The surface this nanobody covers is a set of β-strands with neighbouring loops and helices, on a RimI-like ribosomal protein S18 acetylase from an unclassified Janthinobacterium. The structures are computed, and each effect described comes from a model's assessment of the interface, with nothing measured.

Target sequence: MFLPDNLDSLHTYAAKLGSHALRCEAWVAQKLVGLIAIYCNDHGTRTAFISNVSVLPDWYNRGIATQLLARAIEEARLAGMHEIRLEVDQDNASAIGLYCKAGFGKVSGTAQSIFMQRCIRI

Starting nanobody: EVQLQASGGGLVQAGGSLRLSCAASGRTYSINAMAWFRQAPGKEREFVTAIIPALGYPSYTDSVKGRFTISRDNAKNTVYLEMNSLKPEDTAVYYCATRLNSLNPNLDRESKYHYWGQGTQVTVSS

The predicted pose of the binder on its target:
């Protein structure tokens, strides 16, 4: 049975970045292989925004984005956010599928991109 | 809306160096990747390099590996292209472009870049 060695050594954590973004990072050994950046600083709307979702090409399809997204959702909950929004290319079926499985739904869009949103259970 | 301003082009002798800059403004927090493409006269626009700025992971087309280096200044929302050992075949208009919130690992797909700068001319003479 195939077991990716990378997943056994995968480390995720969140770190504050710059003016208010949280970085949820995935590491294998000393190599940063994936990241989600999420802004949790709008306490007026309590809406977090995922601003960057990236996984290195060689690490695609290994569940890294799924694990990072779960971490980012938890960090938004801990920060007191009530919902999370993101923007994604209209034609990025893989990313849209990932977000749908994580409870996001489309709320608006243009010809080139859509906005997706989910609520955070308190 | 993201707006991109490319600069740093010019005329240089073969073997010389140039540094291009691409400064982003507007909705910069949504930028997933920044790339350089180039178009020589009479040729198709082609991928040169890209970076996922949050990861610091660059990608290069084969013809520029070892000669070009892409980097980012996070504080300025700017990427740089250091071009060394320039050849006449590097002569082109260089365009910077951005891709927003994406999990697509293919950084070289021109159609995935939503916002483009006006370009900067690089001319390499013999």
């Amino acid at each position: 049975m195939f077991l990716p060695d990378n997943l056994d050594s995968l480390h995720t954590y969140a770190a504050k970045l710059g003016s208010h973004a949280l970085r949820c990072e995935a590491w294998v050994a000393q190599k940063l292989v994936g990241l989600i950046a999420i802004y949790c600083n709008d306490h007026g709307t309590r809406t977090a925004f995922i601003s960057n979702v990236s996984v290195l090409p060689d690490w695609y399809n290994r569940g890294i984005a799924t694990q990072l997204l779960a971490r980012a959702i938890e960090e938004a909950r801990l920060a007191g956010m009530h919902e999370i929004r993101l923007e994604v290319d209209q034609d990025n079926a893989s990313a849209i599928g990932l977000y749908c499985k994580a409870g996001f739904g489309k709320v608006s869009g243009t010809a080139q991109s859509i906005f997706m949103q989910r609520c955070i259970r308190i | 809306e993201v707006q991109l301003q490319a600069s740093g082009g010019g005329l240089v002798q073969a073997g010389g160096s140039l540094r291009l800059s691409c400064a982003a403004s507007g909705r910069t927090y949504s930028i997933n990747a920044m790339a350089w493409f180039r178009q020589a006269p009479g040729k198709e626009r082609e991928f040169v390099t890209a970076i996922i700025p949050a990861l610091g992971y660059p990608s290069y087309t084969d013809s520029v590996k070892g000669r070009f280096t892409i980097s980012r200044d996070n504080a300025k929302n700017t990427v740089y292209l250091e071009m060394n050992s320039l050849k006449p075949e590097d002569t082109a208009v260089y365009y910077c472009a951005t891709r927003l919130n994406s999990l697509n690992p293919n950084l070289d797909r021109e159609s995935k870049y939503h916002y483009w700068g006006q370009g900067t001319q690089v001319t390499v003479s013999s």

Numbering runs sequentially along each chain, with no antibody scheme. Each round mutates the parent, the best design so far. The starting parent cannot be placed reliably on the target, so its residues have no contacts to assign.

## Round 1

L55D puts a negative charge in place of a leucine in the binder's CDR2. Predicted affinity is lower. With neither design docked convincingly, contacts cannot tell us why.

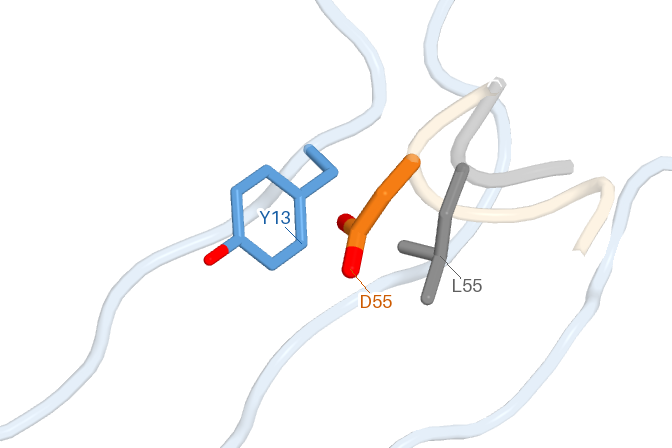
L55D near target Y13, with the old binder laid onto the new pose; the old side chain is gray, the new one orange and target residues blue. Dashes in these pictures mark polar contacts in a single prediction; the text goes by what most predictions agree on, which may be fewer bonds.

## Round 2

R27H in CDR1 joins I52L, A54E and Y57D in CDR2, together making the binder more acidic. Predicted affinity drops. The pose stays uncertain, and no single mutation can be blamed.

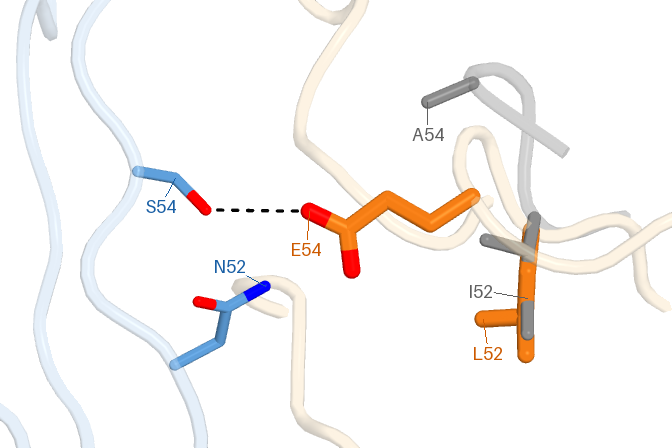
A54E and I52L near target N52 and S54, with the old binder laid onto the new pose.

## Round 3

L55W enlarges the CDR2 leucine, while P105V and K112N take a proline and a charge out of CDR3. The combination has lower predicted affinity and yields no dependable interface.

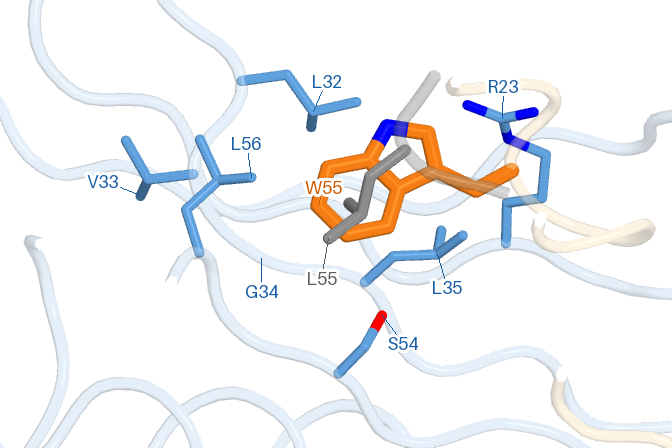
L55W with target R23, L32, L35 and L56.

## Round 4

N32Y in CDR1 comes with N101P and S102F in CDR3, exchanging small polar side chains for rings. Predicted affinity falls, and the placement remains too doubtful to suggest a cause.

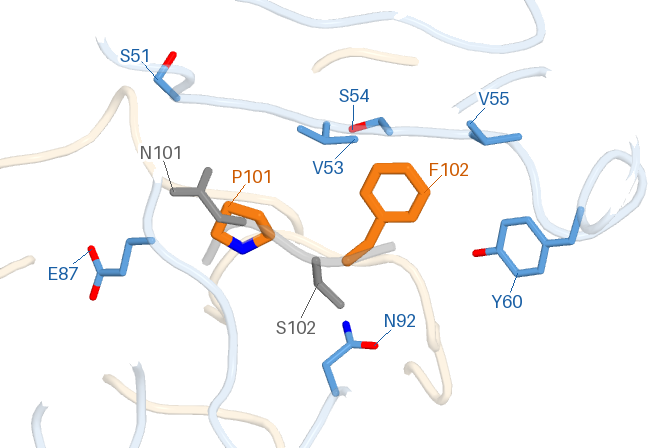
N101P and S102F with target S51, V53, E87 and N92.

## Round 5

N32Y is now paired with L55F and Y57N, which shift CDR2's aromatic ring to an earlier position. The result is lower predicted affinity, again without a settled pose.

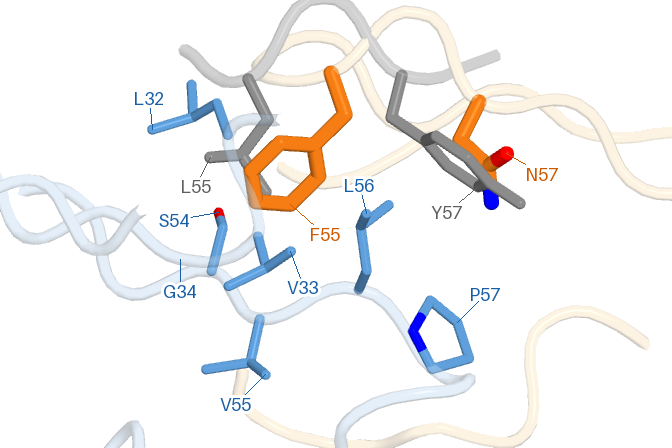
L55F and Y57N with target L32, V55, L56 and P57.

## Round 6

I31P and I52P introduce prolines into CDR1 and CDR2, and L103G strips a side chain from CDR3. Predicted affinity is lower. Altered loop shapes could contribute, but there is no trustworthy complex to check against.

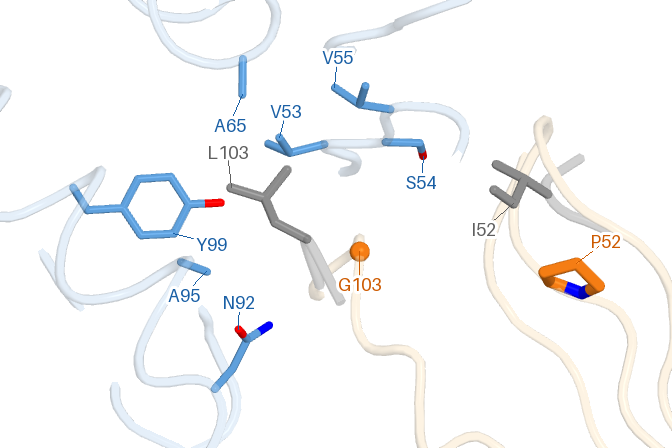
L103G and I52P with target V53, V55, A65 and A95.

## Round 7

I52T makes this CDR2 side chain smaller and more polar while keeping its β-branch. On its own it lowers predicted affinity, for reasons the uncertain pose leaves open.

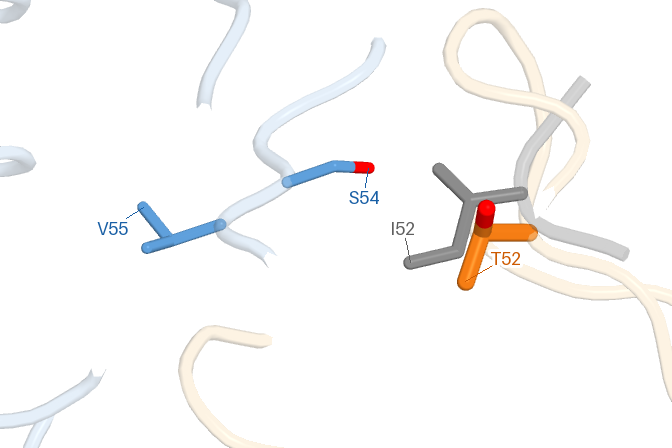
I52T with target S54 and V55.

## Round 8

Y57L in CDR2, with L100M and S102L in CDR3, gives all three positions flexible hydrophobic side chains. This variant also falls below the parent in predicted affinity, and its position on the target is unresolved.

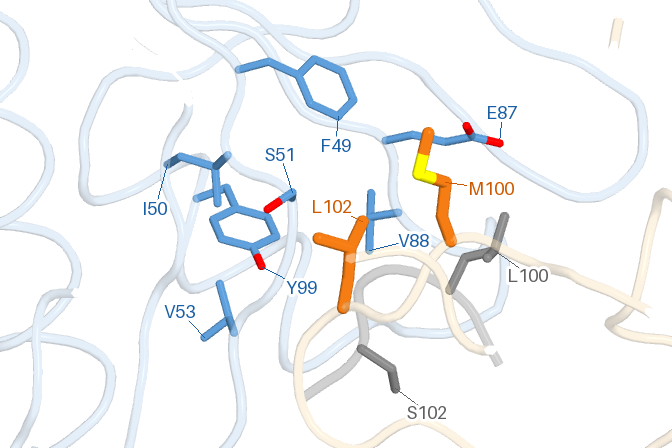
S102L and L100M with target F49, V53, E87 and Y99.

## Round 9

Y29S removes a CDR1 ring, alongside the milder R99K, L100V and S102A in CDR3. Predicted affinity is essentially unchanged. No convincing pose emerges, and the starting design remains the parent.

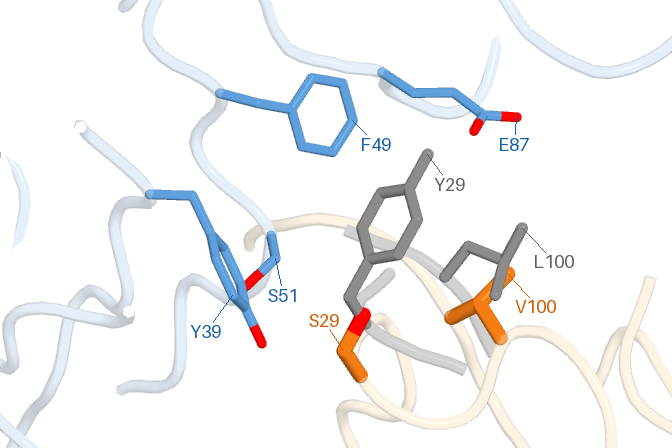
Y29S and L100V with target Y39, F49, S51 and E87.

## Round 10

N101G removes an asparagine side chain from CDR3. Predicted affinity is higher, and this becomes the parent.

The binder now has a credible pose, in which G101 only brushes target S51, N52, V53 and E87. The gain therefore seems to come from room or backbone freedom: glycine may let the loop settle close against the strand.

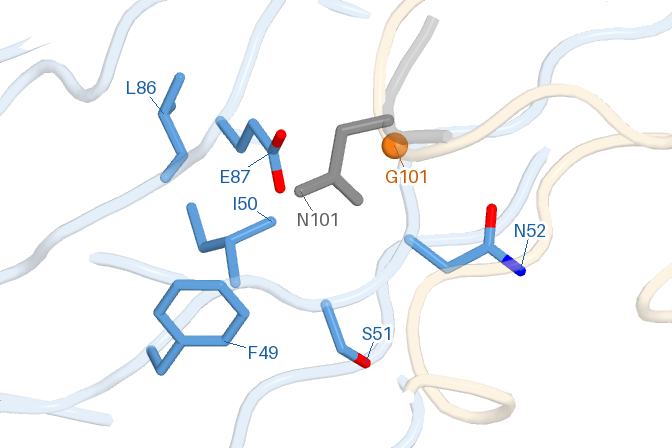
N101G with target S51, N52 and E87.

## Round 11

L55A shortens the CDR2 leucine, which in the parent rests against target L32, G34, S54, V55 and L56. Predicted affinity is far lower.

The model can no longer place the binder with confidence. In this parent, the leucine's hydrophobic packing is probably needed to hold the pose, and it stays.

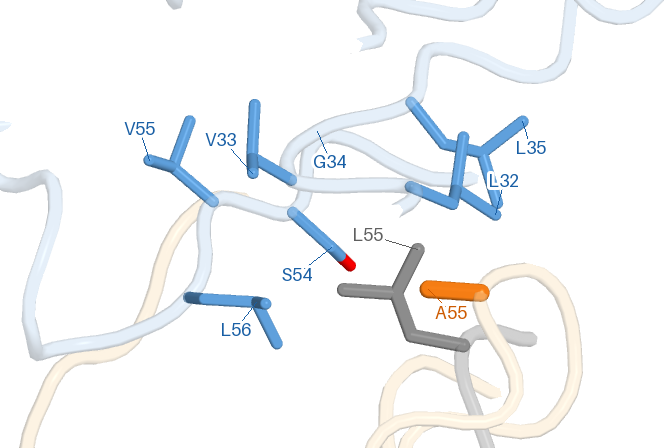
L55A with target L32, G34, S54, V55 and L56.

## Round 12

Y29I, N32E, Y57A and S102R span all three CDRs. In the parent, Y29 lies against target Y39 and F49, and its backbone hydrogen-bonds to S51. Binder N32 hydrogen-bonds to target N52, S54 and the V53 backbone. Y57 covers target L56 and P57, while S102 only grazes target V53, E87, V88, N92 and Y99.

Predicted affinity is much higher, and all four mutations are carried forward.

R102 packs against target E87, forms salt bridges with E87 and D89, and hydrogen-bonds through its backbone to N92. I29 sits on target A37 and Y39, its backbone now bonding to N52. E32 and A57 make only glancing contact. Elsewhere, binder R27 loses its salt bridge to target E87, and binder P105 leaves target Y60. An arginine reaching neighbouring carboxylates is the likeliest source of the gain, though no variant isolates it.

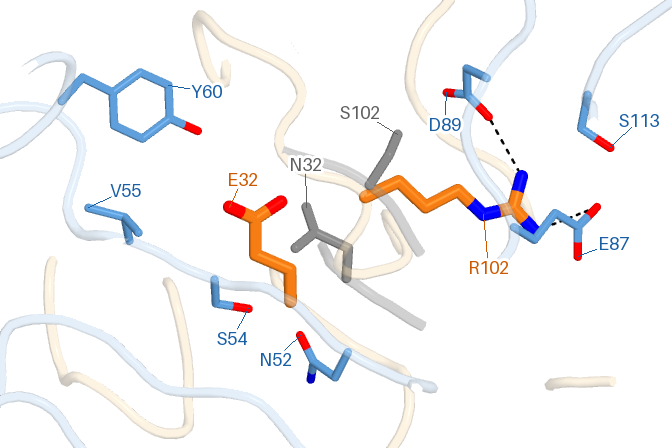
S102R and N32E with target N52, S54, E87 and D89.

## Round 13

L100R adds another arginine to CDR3, replacing a leucine with no consistent target contact. Predicted affinity falls sharply.

R100 does form a salt bridge with target E87, and binder P105 returns to target Y60, but binder N104 loses its hydrogen bond to target N92. Since R102 already serves E87, the extra charge may add little while disturbing the loop. The parent is kept.

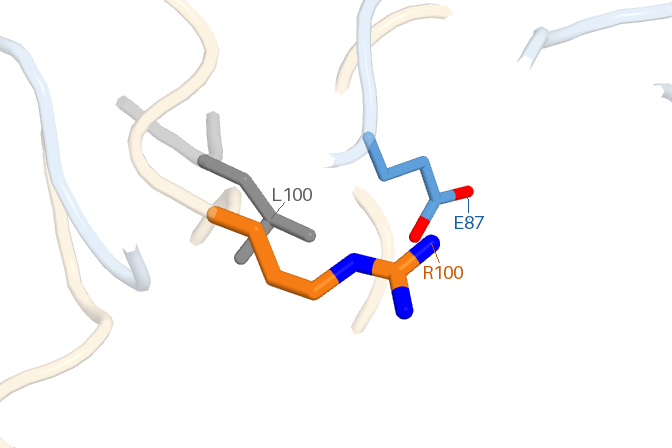
L100R with target E87.

## Round 14

I29F in CDR1 is combined with G101N and H114N in CDR3. In the parent, I29 contacts target A37, Y39 and N52, G101 makes a backbone-to-backbone hydrogen bond with target V53, and H114 skims target D89.

The set gives much lower predicted affinity and is dropped.

F29 retains Y39 and N52 but loses A37. N101 packs on target N52 and hydrogen-bonds to the S51 and V53 backbones and to N92, while N114 bonds to D89. However, binder R102 abandons target E87, now ceded to binder R27, and picks up target D91 and S94. Binder L103 also loses target A65. The restored asparagine may push CDR3 out of position, which would fit round 10, but the other mutations could share the blame.

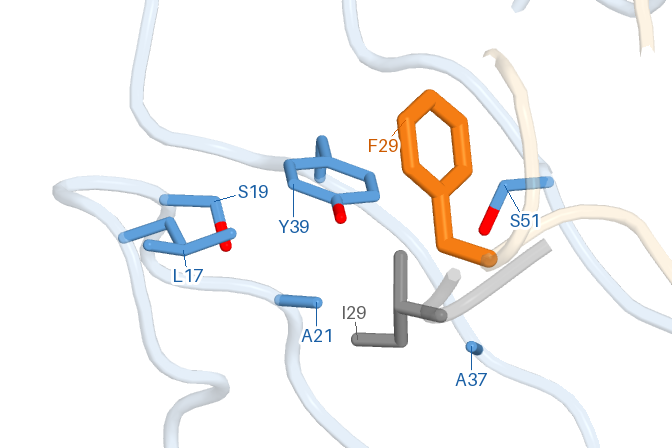
I29F with target L17, A37, Y39 and S51.

## Round 15

P53V, L55A and A57Y all lie in CDR2. Binder P53 has no steady contact, L55 packs against target L32, V33, G34 and L56, and A57 just reaches target L56. Predicted affinity rises, making this the new parent.

The restored Y57 lies over target L56 and P57 and hydrogen-bonds to D58. A55 keeps only L56, and binder V53 has no regular partner. Binder I52 gains packing on target L56, and R102 gains a backbone-to-backbone hydrogen bond with target V53.

Tyrosine alone cannot explain why L55A is tolerated, since it was also present in round 11. Perhaps the mutations kept from round 12 now secure the pose, or P53V reshapes the loop. Alanine itself is not shown to help.

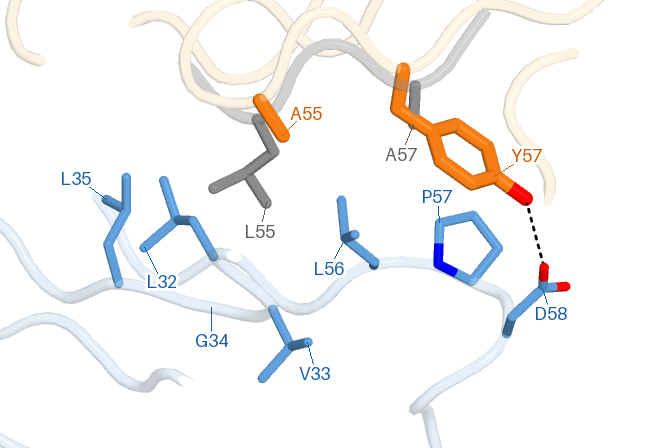
L55A and A57Y with target L32, L56, P57 and D58.

## What the target wants

The round 15 design is the best overall, with a confidently modelled interface and far higher predicted affinity than the start. It carries Y29I, N32E, P53V, L55A, N101G and S102R.

Final nanobody: EVQLQASGGGLVQAGGSLRLSCAASGRTISIEAMAWFRQAPGKEREFVTAIIVAAGYPSYTDSVKGRFTISRDNAKNTVYLEMNSLKPEDTAVYYCATRLGRLNPNLDRESKYHYWGQGTQVTVSS

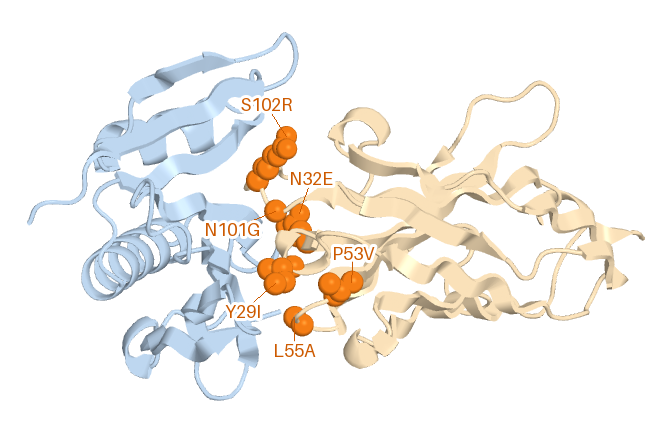
The whole final complex, target in pale blue and binder in pale orange, with side chains that differ from the start as orange spheres.

The predictions favor a CDR3 that lies tight against the target's strand, with binder residues 101 to 103 pairing backbone to backbone with target V53. Glycine at 101 is the only mutation shown to help by itself. Hydrophobic L103 packs among target V53, V55, A65 and A95. The target's acidic patch suits positive and polar partners: binder R102 meets E87 and D89, K112 meets D89 and D91, and N104 hydrogen-bonds to D89 and N92.

On the flanks, the models favor hydrophobic cover for target L56 and P57 from binder I52 and Y57, whose hydroxyl can also serve D58. In CDR1, aliphatic I29 rests on target L17, E32 lies against S54, and residues 29 to 31 hydrogen-bond to target S51 and N52.

The predictions argue against asparagine at binder position 101, arginine at 100, and trimming L55 before the rest of the interface is secure. New salt bridges and hydrogen bonds can accompany much lower predicted affinity, so each should be weighed against what it displaces.